# Side-chain requirements for a minibinder against a MarR-type helix-turn-helix protein

The site on this bacterial HTH MarR-type domain-containing protein poses a problem of mixed chemistry. Aromatic and aliphatic side chains lie beside exposed backbone and charges of both signs, so a binder must cover nonpolar surface without stranding polar groups away from water. All structures and effects described here come from computational prediction and assessment of the interface, not from experiment.

Target sequence: MTPDAQGFLERFAMIMSESGYPRMAARVFAALLVSDDGRLTAAELAERLQVGPPAISGAVKYLMHVGMVARERDPGERRDRYRVDQVAWFTAAMSSDEIFRRFEEGAREGLEVFDQDTPVGARLEEIRRFFAFLRREVPQLMDKWRELESRDVAAAQTGQPGGAQGDGDHGH

Starting binder, 77 residues: MSAIVRKFRREYEEARDIALELNLTRRQAMVDFNQFAAYFKYKHPEELRDHAEEFRRERERLFEQLLRDVEENRRAQ

The predicted pose of the binder on its target:
Amino acid sequence: MTPDAQGFLERFAMIMSESGYPRMAARVFAALLVSDDGRLTAAELAERLQVGPPAISGAVKYLMHVGMVARERDPGERRDRYRVDQVAWFTAAMSSDEIFRRFEEGAREGLEVFDQDTPVGARLEEIRRFFAFLRREVPQLMDKWRELESRDVAAAQTGQPGGAQGDGDHGH
Amino acid sequence: MSAIVRKFRREYEEARDIALELNLTRRQAMVDFNQFAAYFKYKHPEELRDHAEEFRRERERLFEQLLRDVEENRRAQ
């Protein structure tokens, strides 16, 4: 691995760690991102990151549990390979829905104390509406992204229909 | 309790054990739980739609439990 690639790996892992991901999980995820095949065994991850197998085991368990990494095994293979799950960015974006809900609910509770036709109540209603809007629109934006991504993959494969209908269709 | 919410609770217990083994900070545990819950909802959109309020209540309960368990685990350090 080149020094530039190693530097990027650690910088991307830092971004993830600052966002609240455990450091080893962040490094494993970044290592998968910069791999040519996008798929690595636990042994390959341990070698690239210069850590022991227990560190890799804990990190991949975390990443699979939160939907960022998928485990694969080709027919006849003894070892599992790990790759970034395509849903990773969807779940990361959708994880903010709980924050949006709490702000919407908090503002709604405030409107029980401050009348909407007062300056305070008006500000609370604006906050409530904004977060209600985000909760409605963000899932639709994620669906639109998945649709665009599927079209780009199909175009790159000359339109071969192998996975044209994703299981991620939410019926908007 | 519905079967789908019981399944959420079972999968949460595995996630909690991982969070404790990794000695997550409070902030890391919040990120972990919110993303886990979003992923679970992604995997079961129709079933959870039918049980949305039950899922919301259990999610809140388990979230508070997780934060307490993580705080206690870090104090034992």
């Amino acid at each position: 691995m080149t020094p530039d690639a190693q530097g990027f790996l650690e910088r991307f892992a830092m971004i993830m760690s600052e966002s609240g991901y455990p450091r080893m999980a962040a490094r494993v995820f970044a290592a998968l991102l910069v791999s040519d095949d996008g798929r690595l065994t636990a042994a390959e991850l341990a070698e690239r990151l210069q850590v022991g197998p227990p560190a890799i085991s804990g990190a991949v368990k975390y990443l699979m549990h939160v939907g960022m990494v998928a485990r694969e095994r080709d027919p006849g293979e003894r070892r599992d390979r790990y790759r970034v799950d395509q849903v990773a960015w969807f779940t990361a974006a959708m994880s903010s829905d709980e924050i949006f809900r709490r702000f919407e609910e908090g503002a709604r509770e405030g409107l029980e104390v401050f009348d909407q036709d007062t300056p305070v109540g008006a500000r609370l209603e604006e906050i409530r509406r904004f977060f209600a809007f985000l909760r409605r629109e963000v899932p639709q934006l994620m669906d639109k992204w998945r649709e665009l991504e599927s079209r780009d993959v199909a175009a790159a494969q000359t339109g071969q229909p192998g996975g044209a209908q994703g299981d991620g269709d939410h019926g908007h | 309790m519905s079967a789908i919410v019981r399944k959420f609770r079972r999968e949460y217990e595995e996630a909690r054990d991982i969070a404790l083994e990794l000695n997550l900070t409070r902030r890391q545990a919040m990120v972990d739980f919110n993303q886990f819950a979003a992923y679970f909802k992604y995997k079961h959109p129709e079933e959870l739609r039918d049980h949305a309020e039950e899922f919301r209540r259990e999610r809140e309960r388990l979230f508070e439990q997780l934060l307490r368990d993580v705080e206690e685990n870090r104090r034992a350090q």

In the starting model, binder helix 1 lies along target K61, Y62 and H65. Helix 2 runs from target G20 and Y21 past V66 toward V87 and T91, while helix 4 faces target E98 and R101. Each variant is built on, and compared with, the best design so far, called the reference. All substitutions are in the binder.

## The helix 2 contact with H65

F36W replaces a helix 2 phenylalanine that rests against target H65. The substitution is computed to be favorable, and this variant becomes the reference. Tryptophan keeps the contact, although binder E11, E14 and A15 lose theirs with the same histidine. The broader indole ring may cover H65 more fully, but the contacts alone do not explain the gain.

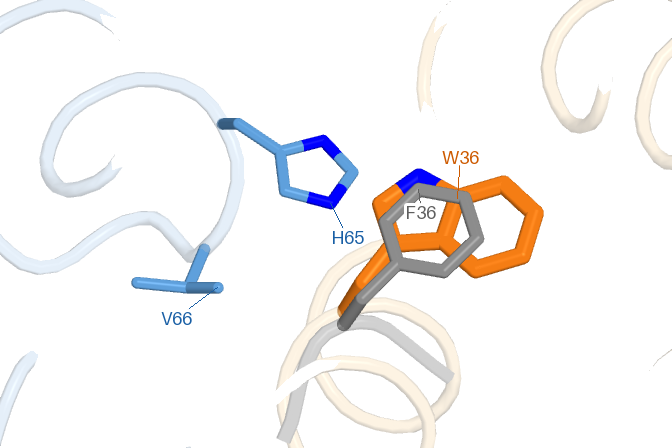
F36W beside target H65 and V66, with the old side chain in gray, the new one in orange and target residues in blue. The close-ups each come from a single predicted structure, whose polar contacts are dashed; the description keeps to bonds found in a majority of the models.

## Helix 2 and the preceding loop

The next variant combines L24R, Q28H and R56L. Binder L24, in the loop, touches target P22, Q28 in helix 2 touches target G20, and R56 in helix 4 sits near the like-charged target R101. The combination is predicted to impair binding severely and is discarded. No reliable pose emerges, so new contacts cannot be assigned. Any relief of charge repulsion may be outweighed by placing arginine against a nonpolar proline ring.

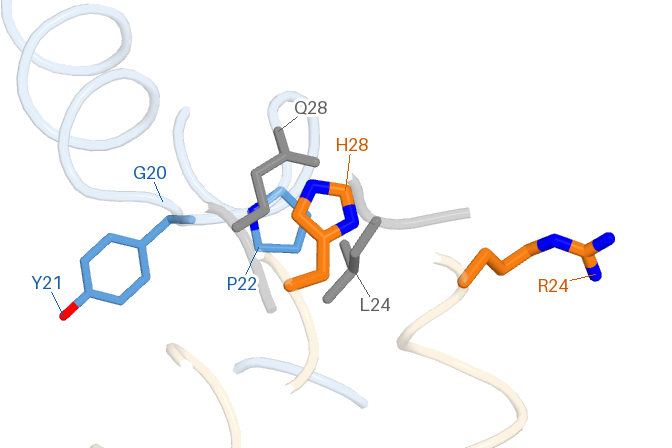
Q28H and L24R near target G20, Y21 and P22.

R27W, Y42A and R56N alter, respectively, a helix 2 arginine hydrogen-bonded to the backbone of target E18, a helix 2 tyrosine lying against target V87 and F90, and the arginine near target R101. Together they are computed to be strongly unfavorable and are not retained. The binder again has no dependable placement. Removing the tyrosine ring could loosen one end of helix 2, and tryptophan could crowd the other, but the effects cannot be separated.

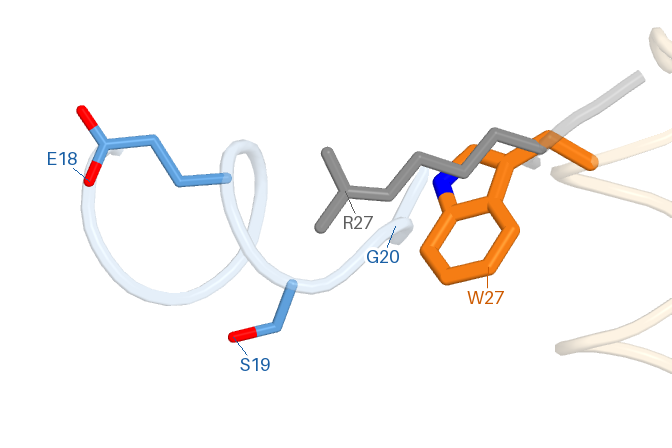
R27W near target E18, S19 and G20.

L24M and Q28W revisit the contacts with target P22 and G20. They are joined by D32E in helix 2, where the reference aspartate touches target Y62 and hydrogen-bonds to H65. This set is predicted to impair binding greatly, and the reference stands. The bound arrangement is too uncertain to interpret. Each replacement is longer or bulkier than the original, so crowding is one possible cause.

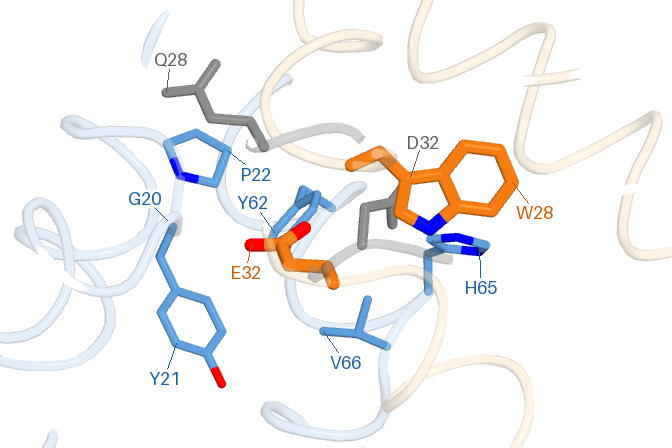
D32E and Q28W, with the variant superimposed on the earlier design's pose, near target G20, Y21, P22, Y62, H65 and V66.

Another variant pairs L24G and Q28R, at those same P22 and G20 contacts, with A38L in helix 2, where alanine fits against target M94 and S95. The result is computed to be highly unfavorable, and the variant is dropped. It yields no trustworthy complex. Glycine removes the side chain that meets P22, and leucine may not fit the space alanine occupies. Every variant altering both L24 and Q28 has fared badly, though each carries another substitution as well.

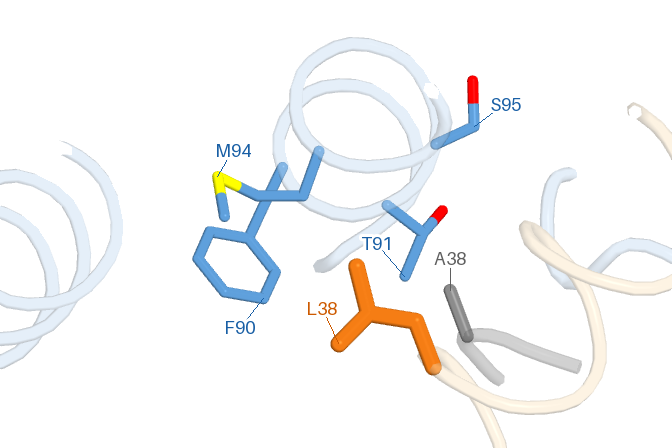
A38L near target F90, T91, M94 and S95.

R27N, D32F and H51Y replace the arginine bonded to the target E18 backbone, the aspartate beside target Y62 and H65, and a loop histidine with no persistent target contact. This combination is predicted to improve binding substantially, and all three substitutions enter the new reference. F32 lies against target Y62, H65 and V66, while N27 only grazes G20 and Y51 makes no lasting contact. Binder E11, E14 and A15 regain contact with H65, and V31 loses target Y21. Exchanging a carboxylate, which is costly to bury, for a ring that suits this largely nonpolar patch is a plausible explanation, although this variant cannot apportion the credit.

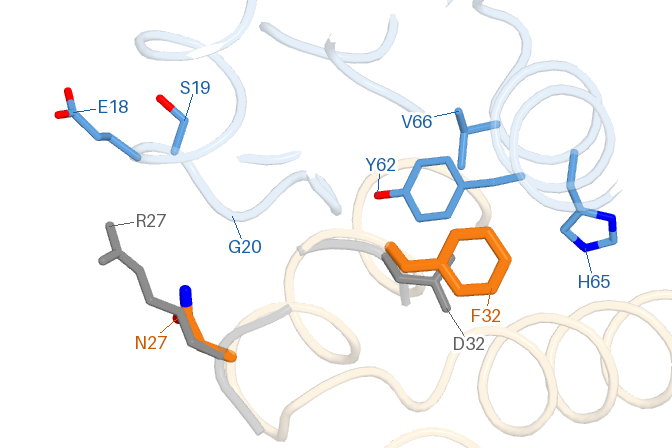
D32F and R27N near target E18, S19, G20, Y62, H65 and V66.

N27E, W36F and E64Q follow. In the current reference, N27 brushes target G20, W36 both contacts and hydrogen-bonds to target H65, and E64 in helix 4 has no stable partner on the target. The set is computed to be neutral and is not adopted. E27 and Q64 stay clear of the target, and F36 only skims H65 and V66. Binder E14 gains a hydrogen bond to H65, while E11 and A15 lose contact with it and Q35 rests less closely on target Y21. Tryptophan at position 36 thus seems dispensable in this background, unless the accompanying substitutions compensate.

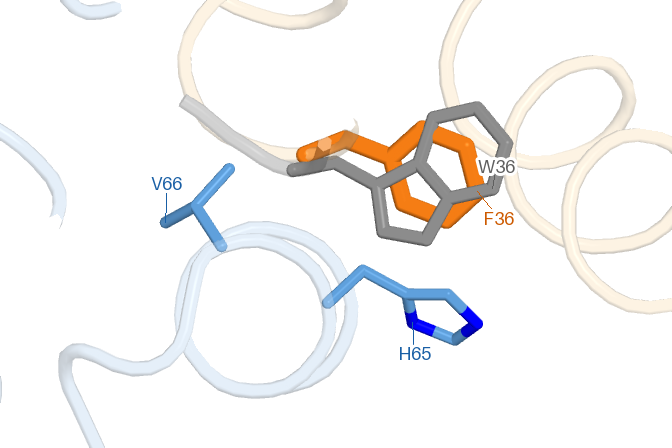
W36F beside target H65 and V66.

## The margins of the interface

N73H changes a helix 4 residue that makes no sustained contact with the target. Predicted binding is essentially unchanged, so asparagine stays. Histidine finds no partner either, and the loss of a contact between binder Y42 and target R146 has no evident cost.

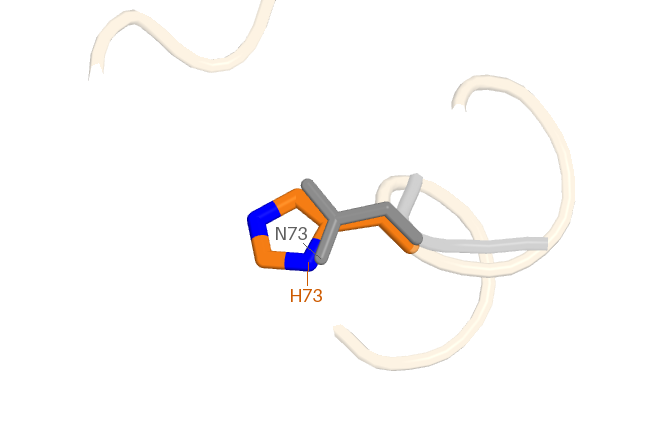
N73H, with no target residue close enough to be shown.

K43R alters a helix 2 lysine that likewise lacks a steady target partner. It is computed to be neutral, and lysine is kept. Arginine preserves the charge and forms no lasting contact, presumably leaving the interface as it was.

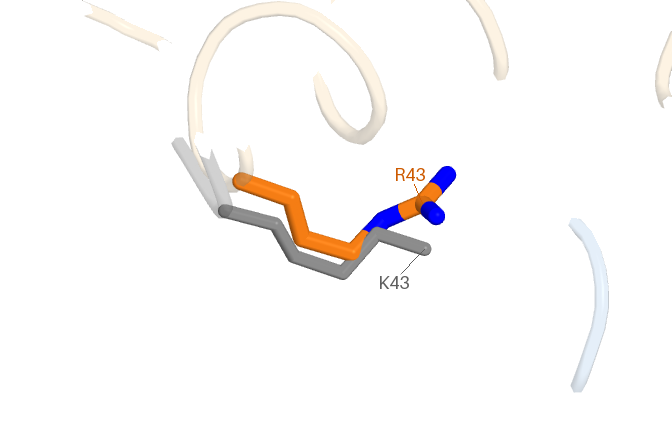
K43R, with no target residue near enough to be drawn.

V31H replaces a helix 2 valine that sits against target G20. No appreciable effect on binding is predicted, and the reference is unchanged. Histidine reaches target S19, G20 and Y21 and hydrogen-bonds to the S19 backbone, while binder Q28 picks up target P22. The cost of stripping water from polar groups may offset these additions.

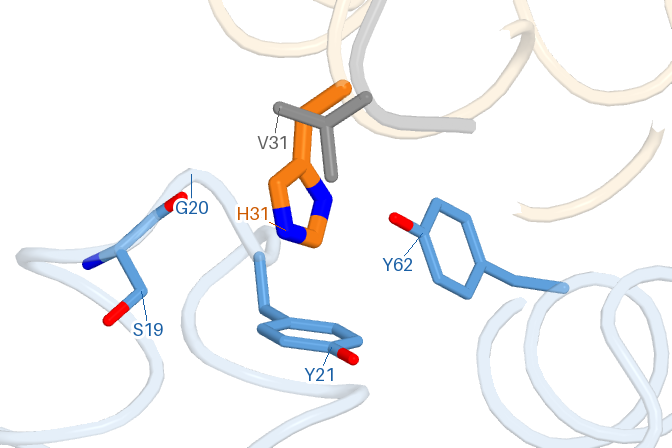
V31H near target S19, G20, Y21 and Y62.

R59I removes a helix 4 arginine that forms a salt bridge with target E98. The substitution is computed to be neutral and is set aside. Isoleucine leans on E98, binder K41 pairs with target D97, and binder R56 and F63 meet target R101 and R102, respectively. The original bridge may contribute little, or these contacts may replace it.

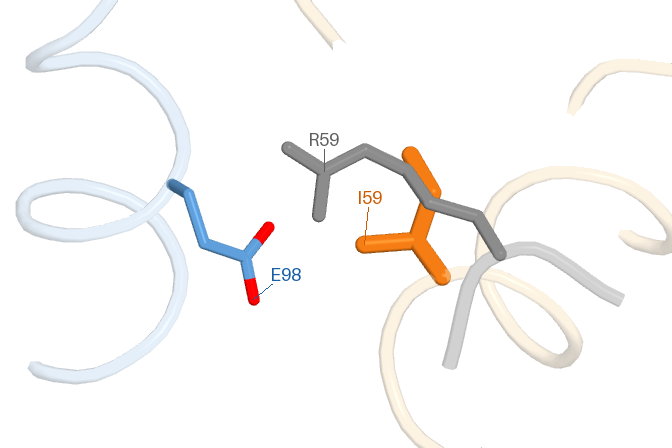
R59I beside target E98.

## Around H65 and E98

A15G deletes a helix 1 methyl group that touches target H65. Binding is predicted to be about the same, and alanine remains. Glycine makes only marginal contact, binder E11 and E14 lose H65, and binder N34 loses target E98. These contacts apparently carry little weight.

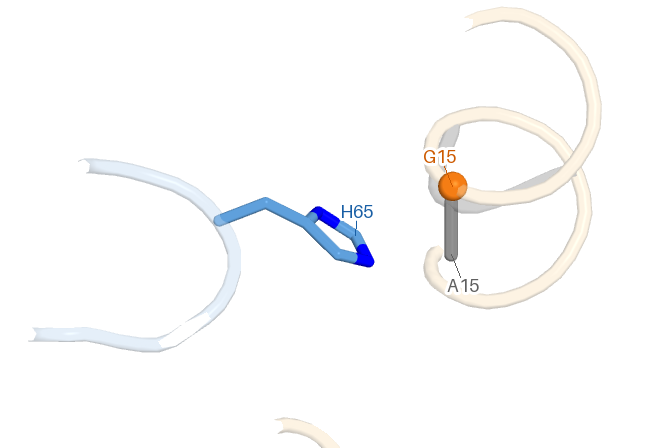
A15G beside target H65.

A15M instead lengthens the side chain that meets target H65. It too is computed to be neutral and is not carried forward. Methionine scarcely reaches the histidine, and the hydrogen bonds from binder E11 and W36 to H65 disappear. Taken with glycine, this suggests that size matters little at position 15.

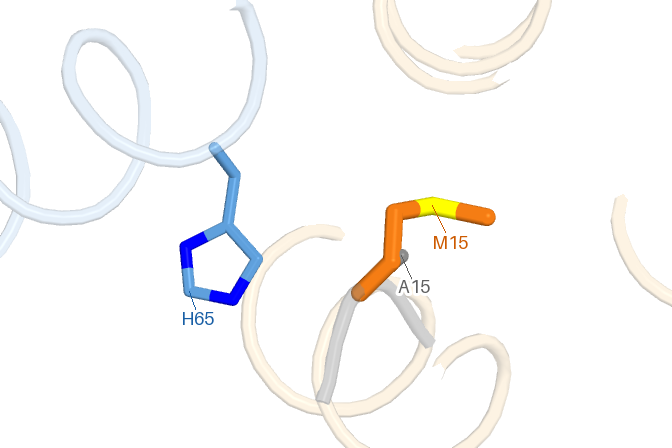
A15M beside target H65.

F32N puts a small amide in place of the helix 2 ring that spans target Y62, H65 and V66. This single substitution is predicted to impair binding sharply, and phenylalanine is retained. Asparagine keeps only the Y62 contact. Because it is uncharged, the result suggests that avoiding a charge is insufficient and that nonpolar coverage of the patch matters. It also supports D32F as a major source of the earlier gain.

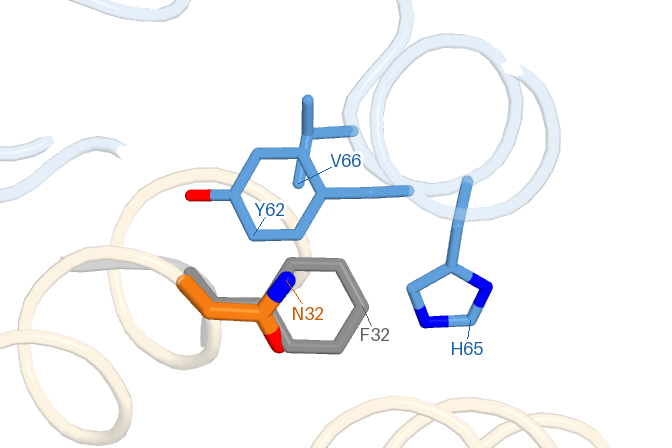
F32N near target Y62, H65 and V66.

R59Y exchanges the helix 4 arginine paired with target E98 for an aromatic residue. The effect is computed to be negligible, so arginine stays. Tyrosine rests against E98 without a salt bridge. As with isoleucine, the charge pair appears replaceable.

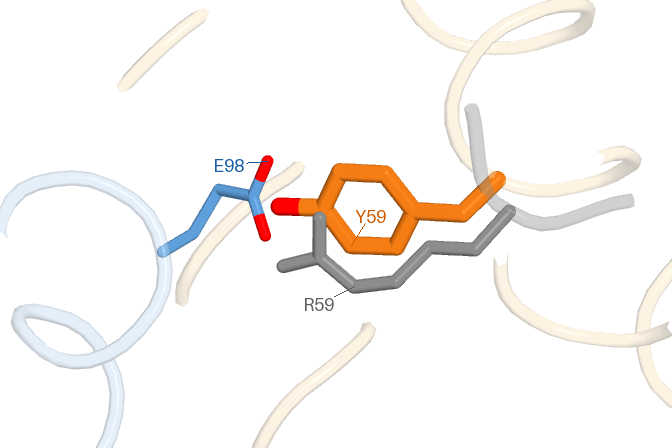
R59Y beside target E98.

## The resulting complex

The best design overall carries R27N, D32F, F36W and H51Y. Its interface is modelled with confidence, and it is predicted to bind far better than the starting design.

Final binder: MSAIVRKFRREYEEARDIALELNLTRNQAMVFFNQWAAYFKYKHPEELRDYAEEFRRERERLFEQLLRDVEENRRAQ

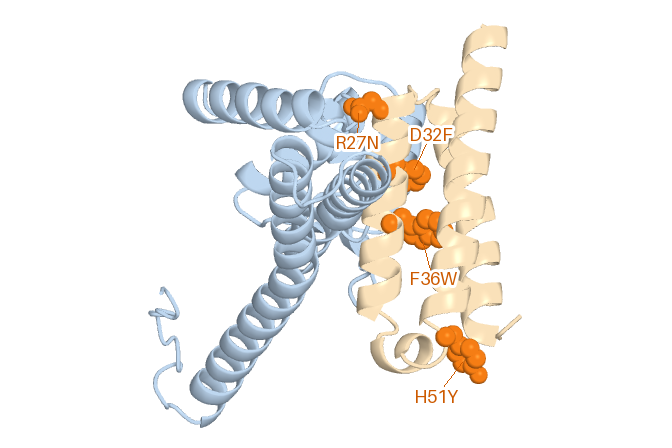
The whole final complex, with the target in pale blue, the binder in pale orange and side chains that differ from the start as orange spheres.

## What the predictions favor at this site

The clearest preference is for a large nonpolar side chain, here phenylalanine, at binder position 32, covering target Y62, H65 and V66. Small polar residues are best avoided there. An aromatic residue at position 36 adjoins H65, and the advantage of tryptophan over phenylalanine appears to depend on the background.

The modelled interface also rests on positions that are never varied. Binder I18 and L22 offer aliphatic surface to target Y62, and E21 pairs with target K61. Binder Q35 hydrogen-bonds to target Y21 and T91, while the ring of Y39 lies across target V66, G67, V87 and T91.

The predictions favor keeping binder L24 against target P22, Q28 against G20, the small A38 against M94 and S95, and the aromatic Y42 against V87. Every variant that alters these loses a dependable pose, although none tests a position alone. Positions 15, 31, 43, 59 and 73 tolerate the replacements tried, and neither an extra backbone hydrogen bond to target S19 nor the salt bridge to E98 offers a clear predicted advantage.